Interviewer: The two sequences come first, numbered sequentially along each chain, so the nanobody's numbers are not those of an antibody scheme. The target is a DAGKc domain-containing protein from Sphingomonas sp.
Target: MSKVQRVALLSNPQSAGSIAELPRIRAFCAEHPHVFHYEVEEAGQVGAAMRSIARIRPALLAINGGKTTVEAALTELARLSPVLPPVAVIADGKVDALRRLLERAA
Starting nanobody: DVQLVESGGGLVQPGGSLRLSCAASGDNVNIDLMGWYRQAPGKQRELVATILQSGTAVYADSVKGRFTISRDNAKNTVYLQMNSLRPEDTAVYYCNALEVRIYGPSIQYWGQGTLVTVSS
Where on the target does the starting nanobody sit?

Designer: It sits where a helix meets a strand. In the starting model, the binder's L52 rests on the target's E71 and L74, and its V58 on T75 and R79, all on one helix. The long CDR3 loop runs beside the target's strand: R101 and S106 pair backbone to backbone with V89 and V87. S106 also uses its side chain to bond to V87's backbone, V100 touches V87, I102 touches V89, and P105 reaches L60 and L101. Structures and binding changes alike come from computer models that score predicted interfaces; nothing here is measured.

Interviewer: The first step makes two CDR2 replacements, L52->I and V58->L. What is at stake?

Designer: Both old residues make nonpolar contacts along the helix: L52 with E71 and L74, V58 with T75 and R79. The pair is predicted to be neutral, so the parent stays. I52 keeps E71 but loses L74, while L58 trades T75 for A78 and holds R79. Nearby, S54 gains a hydrogen bond to E71 and L98 meets L74. One nonpolar side chain stands in for another at each position, which probably explains the small effect.

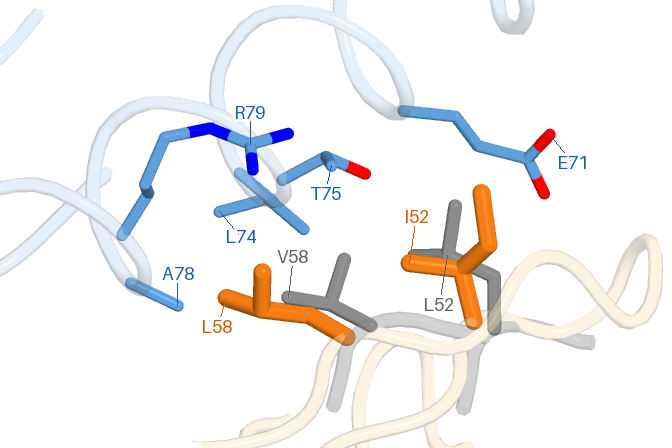
Close-up of L52->I and V58->L, with the old side chains gray, the new ones orange, and the target's E71, L74, T75, A78 and R79 blue. Each close-up shows one of several predicted models, with close polar atoms joined by dashes; some don't hold up in repeat predictions, and the text doesn't count them.

Interviewer: Next, T50->K in CDR2 is paired with S106->T in CDR3. What do the old residues do?

Designer: T50 only brushes the target's A78. S106 does much more, with its backbone pairing and its side-chain bond to V87. Together the replacements are computed to be strongly unfavorable, and the parent is kept. The model finds no reliable placement for the variant, so there are no new contacts to interpret. The long, charged lysine and the bulkier threonine are both suspects, and the pair can't separate them.

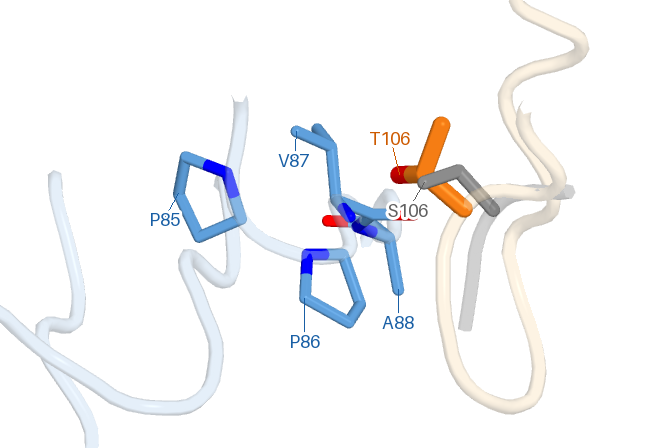
Close-up of S106->T, with the variant laid onto the earlier design's pose, near the target's P85, P86, V87 and A88.

Interviewer: Now D32->Y in CDR1 and Y103->W in CDR3, two aromatic replacements.

Designer: D32 lies at the edge, grazing the target's L74. Y103 forms a backbone hydrogen bond to the target's R104. The variant is far inferior by the score and is dropped. Again the predicted complex is too uncertain to read contacts from. Added bulk may be hard to place here, but that is a guess about the pair, not a verdict on either residue.

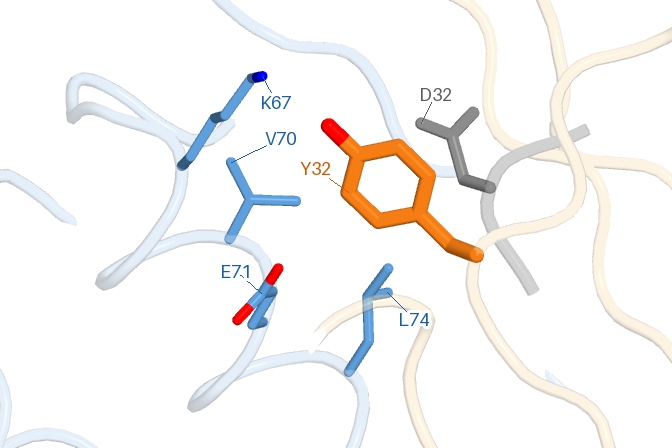
Close-up of D32->Y near the target's K67, V70, E71 and L74.

Interviewer: The next step stays in CDR3, with R101->K and I102->D.

Designer: Both old residues meet the target's V89, R101 through backbone pairing and I102 through nonpolar contact. The predicted effect is negative, and the parent remains. K101 and D102 now only skim V89, although Y103 picks up a contact with the target's R100. A negative charge beside a nonpolar valine is a plausible cost, as is the lost backbone bond, but the two replacements came together.

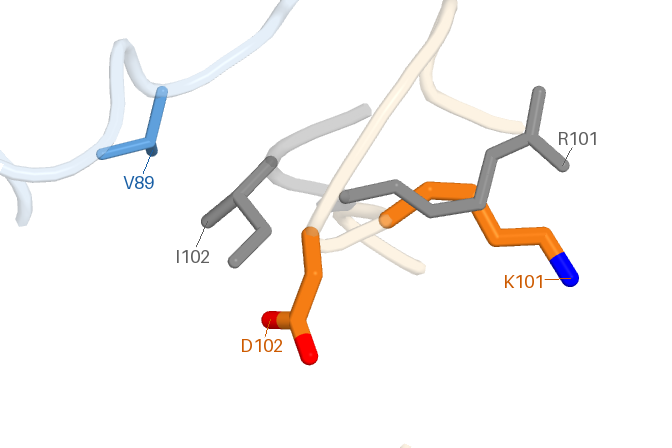
Close-up of R101->K and I102->D beside the target's V89.

Interviewer: L98->G removes a whole side chain at the base of CDR3. What was it touching?

Designer: Very little: light contact with the target's L74 and L84. The replacement is predicted to be neutral, so the parent does not change. G98 has no lasting contact of its own, while S54 gains a hydrogen bond to E71 and V100 comes to rest on L74. L98 probably contributes little because it touched so little to begin with.

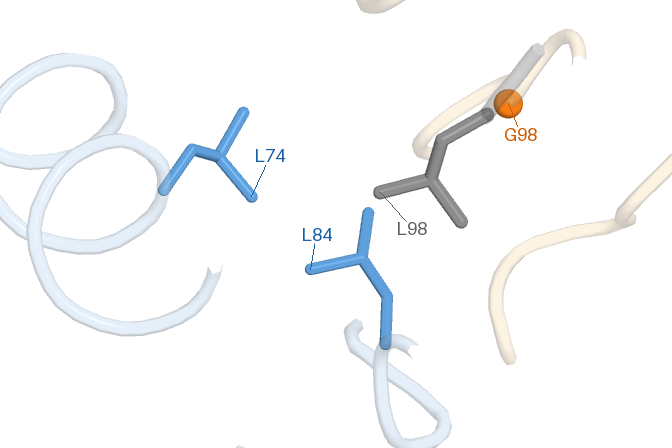
Close-up of L98->G near the target's L74 and L84.

Interviewer: Then come P105->F and S106->W, two large aromatics side by side.

Designer: P105 covers the target's L60 and L101, and S106 holds V87 through its backbone and its small polar side chain. By the score, this pair is inferior by a wide margin, and it is not carried forward. No dependable pose emerges. Size is the likely problem, since tryptophan is far larger than the serine that sat against V87, but the phenylalanine may share the blame.

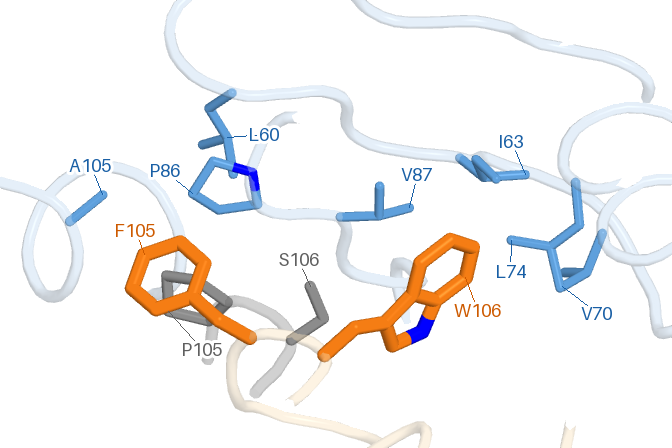
Close-up of P105->F and S106->W near the target's L60, I63, V70, L74, P86, V87 and A105.

Interviewer: Now I102->T and G104->A, on either side of Y103.

Designer: I102 has its nonpolar contact with the target's V89, and G104 lightly touches V87, A88, L101 and R104. This pair is computed to be highly favorable and becomes the new parent. T102 actually loses most of the V89 contact, and A104 touches the same four residues as before. The gains lie next door: Y103 now pairs backbone to backbone with V89 and touches A97, and V100 reaches L74. The loop probably settles better against the strand, though credit can't be divided between the two replacements.

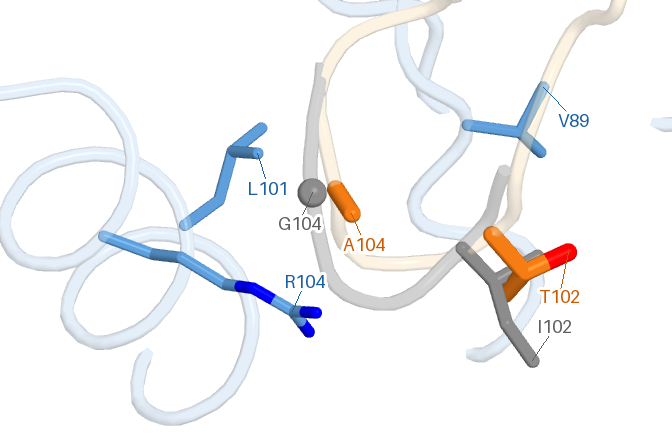
Close-up of I102->T and G104->A near the target's V89, L101 and R104.

Interviewer: From that parent, A104->Y is joined by Q108->I.

Designer: A104 lies lightly against V87, A88, L101 and R104, and Q108 grazes L84. The pair is predicted to be deleterious, so the parent holds. Y104 rests on the target's R104, I108 still only grazes L84, and T102 and Y103 both gain contact with A91. So contacts are added, yet the score falls. A large ring where a small residue fitted is a reasonable suspect, with Q108->I not excluded.

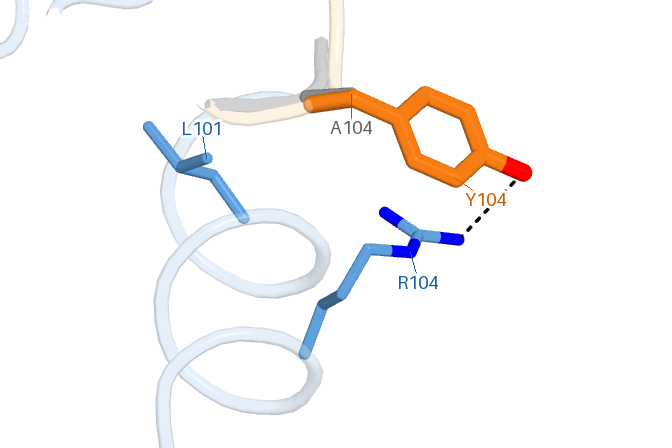
Close-up of A104->Y near the target's L101 and R104.

Interviewer: R101->T is a single replacement. What does the arginine contribute?

Designer: Its listed contact is the backbone pairing with the target's V89, with nothing from the side chain. Even so, the replacement is inferior by the score, and the parent stays. T101 keeps the same backbone pairing and P105 touches L101, but V100 lets go of L74. That loss may matter; otherwise the contacts don't explain why arginine is preferred.

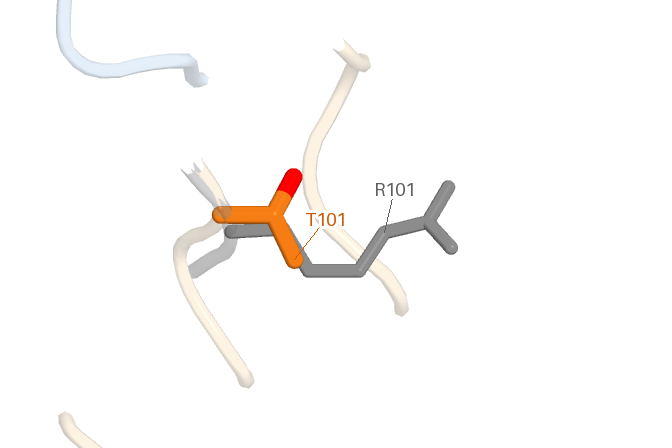
Close-up of R101->T, where no target residue is near enough to be drawn.

Interviewer: L52->R places a positive charge beside the target's E71. How does that go?

Designer: L52 rests on E71 and L74. On charge alone arginine looks suitable, yet the predicted effect is strongly negative and the parent is kept. R52 still touches both residues, and S54 and T56 each gain a hydrogen bond to E71. Meanwhile V100 loses its contacts with L74 and V87. Opposite charge evidently isn't enough here; a long charged side chain may suit this partly nonpolar spot poorly.

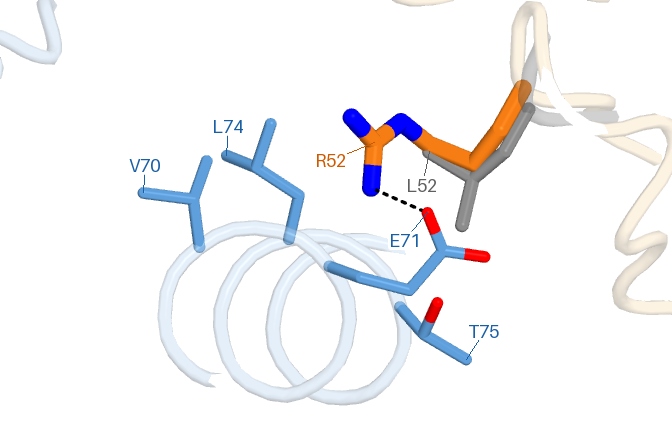
Close-up of L52->R near the target's V70, E71, L74 and T75.

Interviewer: Y103->D swaps a large aromatic for a small acid. What would be given up?

Designer: A good deal. Y103 pairs with V89 through its backbone, touches I90, D92 and A97, and hydrogen-bonds to D92. Still, the replacement is computed to be favorable, and it becomes the parent. D103 keeps the backbone pairing, and its side chain bonds to the backbone of A91. T102 now touches A91 too, and Q53 gains a hydrogen bond to K67. A compact polar side chain probably suits the exposed backbone here better than a bulky ring.

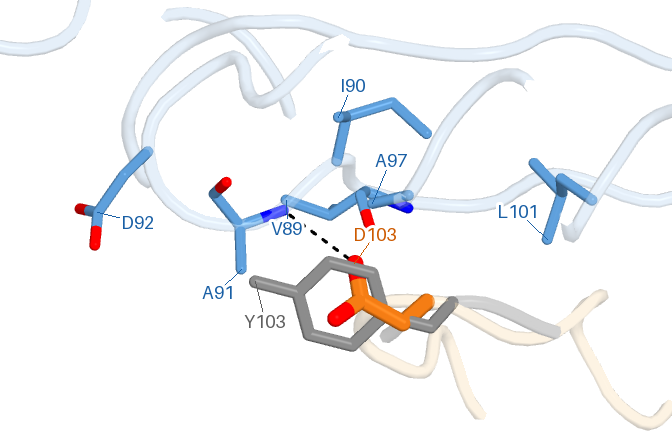
Close-up of Y103->D near the target's V89, I90, A91, D92, A97 and L101.

Interviewer: Back to position 52, with L52->V.

Designer: The leucine still touches E71 and L74. Valine is superior by the score, so it is carried forward. V52 keeps E71 and gives up L74, but its neighbors gain: Q53 rests on K67, and the backbones of Q53 and S54 both hydrogen-bond to E71. The likely reason is size, with a shorter side chain letting this stretch of CDR2 come closer to the helix.

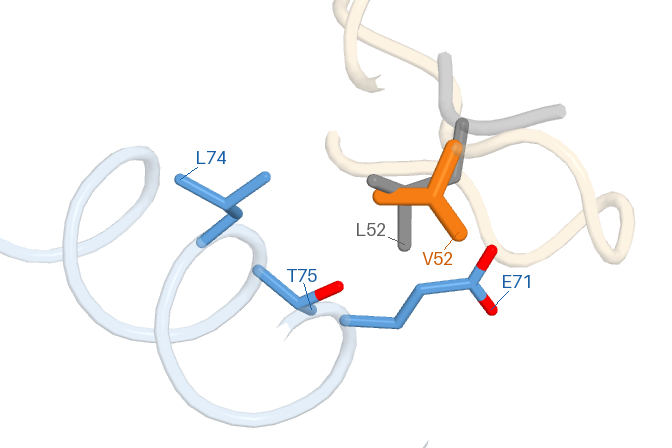
Close-up of L52->V near the target's E71, L74 and T75.

Interviewer: And V52->D at the same place?

Designer: V52 contacts E71 while its neighbors bond around it. The aspartate is predicted to be deleterious, and the parent is unchanged. D52 gains a hydrogen bond to T75 but puts its negative charge close to E71, which is also negative. The backbone bonds from Q53 and S54 disappear, as does Q53's contact with K67. Repulsion between like charges is the natural inference.

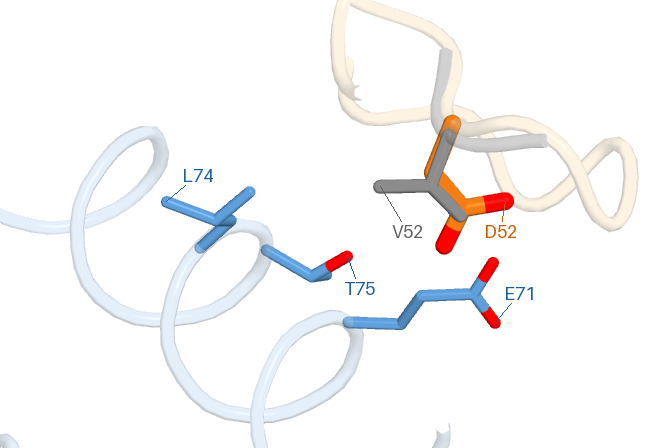
Close-up of V52->D near the target's E71, L74 and T75.

Interviewer: T50->R tests a long, positive side chain on its own.

Designer: T50 makes a small contact with the target's A78. The predicted effect is negative, so the parent stays. That is despite many new contacts: R50 bonds to the backbones of A78, S81 and P82 and touches A78, P82 and L84, D32 meets L74, and L33 meets A78 and L84. In exchange, Q53 loses its bonds and contact with K67 and E71. The larger side chain may disturb its CDR2 neighbors, which would make the trade a poor one.

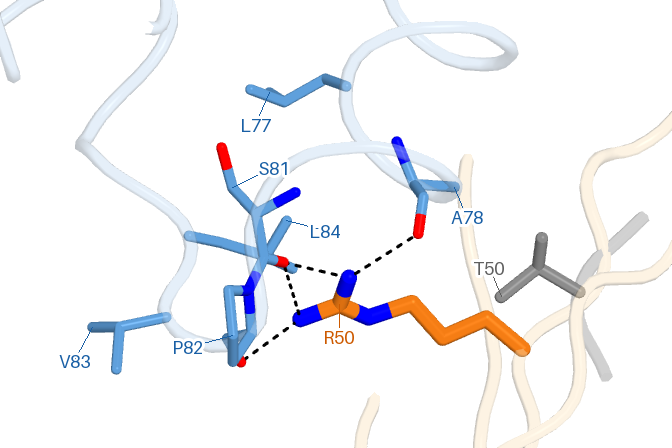
Close-up of T50->R near the target's L77, A78, S81, P82, V83 and L84.

Interviewer: Next is L33->I with D103->N, which removes the acid's charge.

Designer: L33 touches L74. D103 pairs with V89 and bonds to A91's backbone. The two replacements are predicted to be neutral, and the parent is retained. I33 still touches L74 and N103 keeps both of D103's bonds, while R101 now lies near the target's R104, a like charge. The polarity at 103 probably matters more than the negative charge, though a paired test can hide offsetting effects.

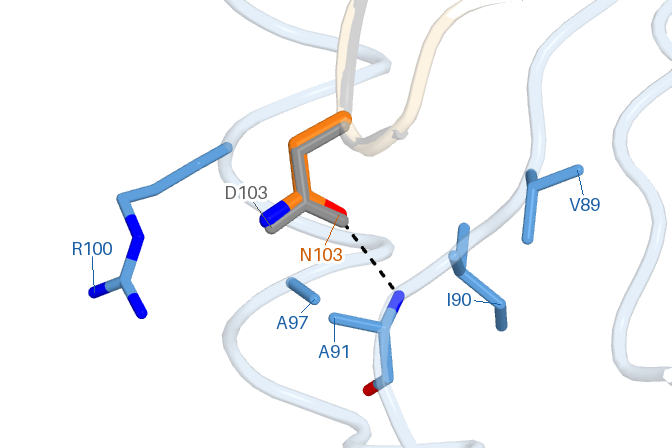
Close-up of D103->N near the target's V89, I90, A91, A97 and R100.

Interviewer: And T50->V with Q108->R?

Designer: T50 touches A78, and Q108 grazes L84. The computed change is negligible, so the parent stands. V50 has a lighter hold on A78, and R108 still only grazes L84. V52 and T56 gain contact with T75, while V100 loses L74. Valine is close to threonine in size, which fits the small effect.

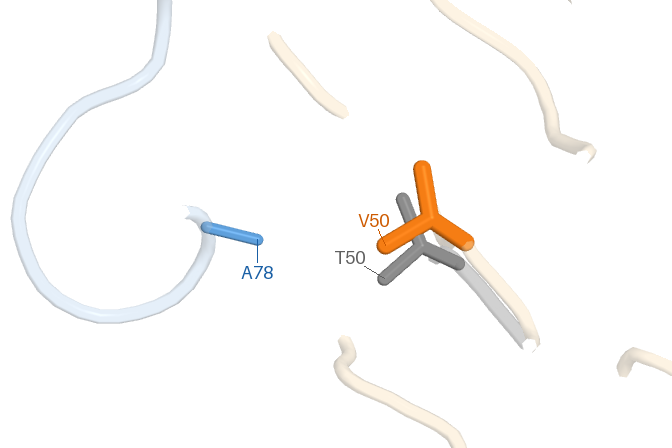
Close-up of T50->V near the target's A78.

Interviewer: Which design is best overall?

Designer: The parent that came out of L52->V. It carries four replacements relative to the start, L52->V, I102->T, Y103->D and G104->A, and is predicted to be far superior to the starting nanobody. Its interface is modelled with confidence, but whether it binds is unknown.
Best design: DVQLVESGGGLVQPGGSLRLSCAASGDNVNIDLMGWYRQAPGKQRELVATIVQSGTAVYADSVKGRFTISRDNAKNTVYLQMNSLRPEDTAVYYCNALEVRTDAPSIQYWGQGTLVTVSS

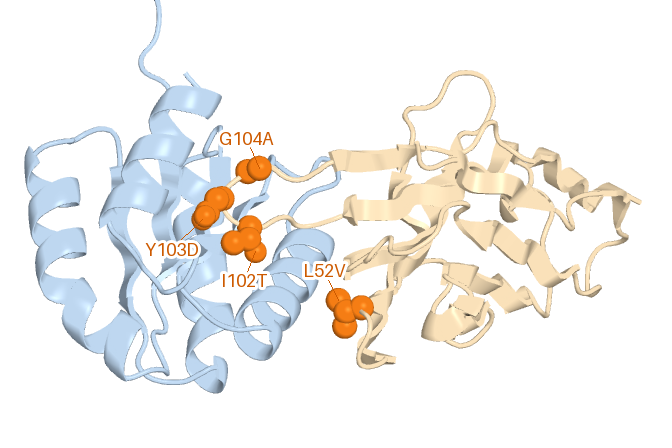
The whole final complex, with the target pale blue, the nanobody pale orange, and the side chains that differ from the start shown as orange spheres.

Interviewer: What, then, does this target want from a binder?

Designer: The predictions favor a CDR3 that lies along the strand and a compact CDR2 against the helix. In CDR3, the backbones of R101, D103 and S106 pair with the target's V89 and V87. Keep S106 small and polar; both larger replacements there scored much worse, though each had a partner. At 103, a small polar side chain that can bond to A91's backbone is favored over tyrosine. T102 and A104 arrived together, so their shares are unknown, but small side chains there look safer than an acid at 102 or a large ring at 104. Keep R101, even though its contacts don't show why. V100 and P105 add nonpolar contact, with L74, V70 and V87 for the first and L101 for the second.

In CDR2, position 52 favors a short, uncharged, nonpolar side chain: valine is predicted to beat leucine, while arginine and aspartate both lose. That leaves Q53 and S54 free to bond with E71, and Q53 with K67. Position 50 favors something small, and arginine there is predicted to cost more than its contacts return. V58 covers T75, A78 and R79, and L33 touches L74; another aliphatic residue at either seems tolerable, though only paired tests say so. Position 98 appears to have room for change.

The broader lesson is that more contacts do not guarantee a better score. R50 and Y104 both gained some and still lost ground, so it pays to check what the neighboring residues give up.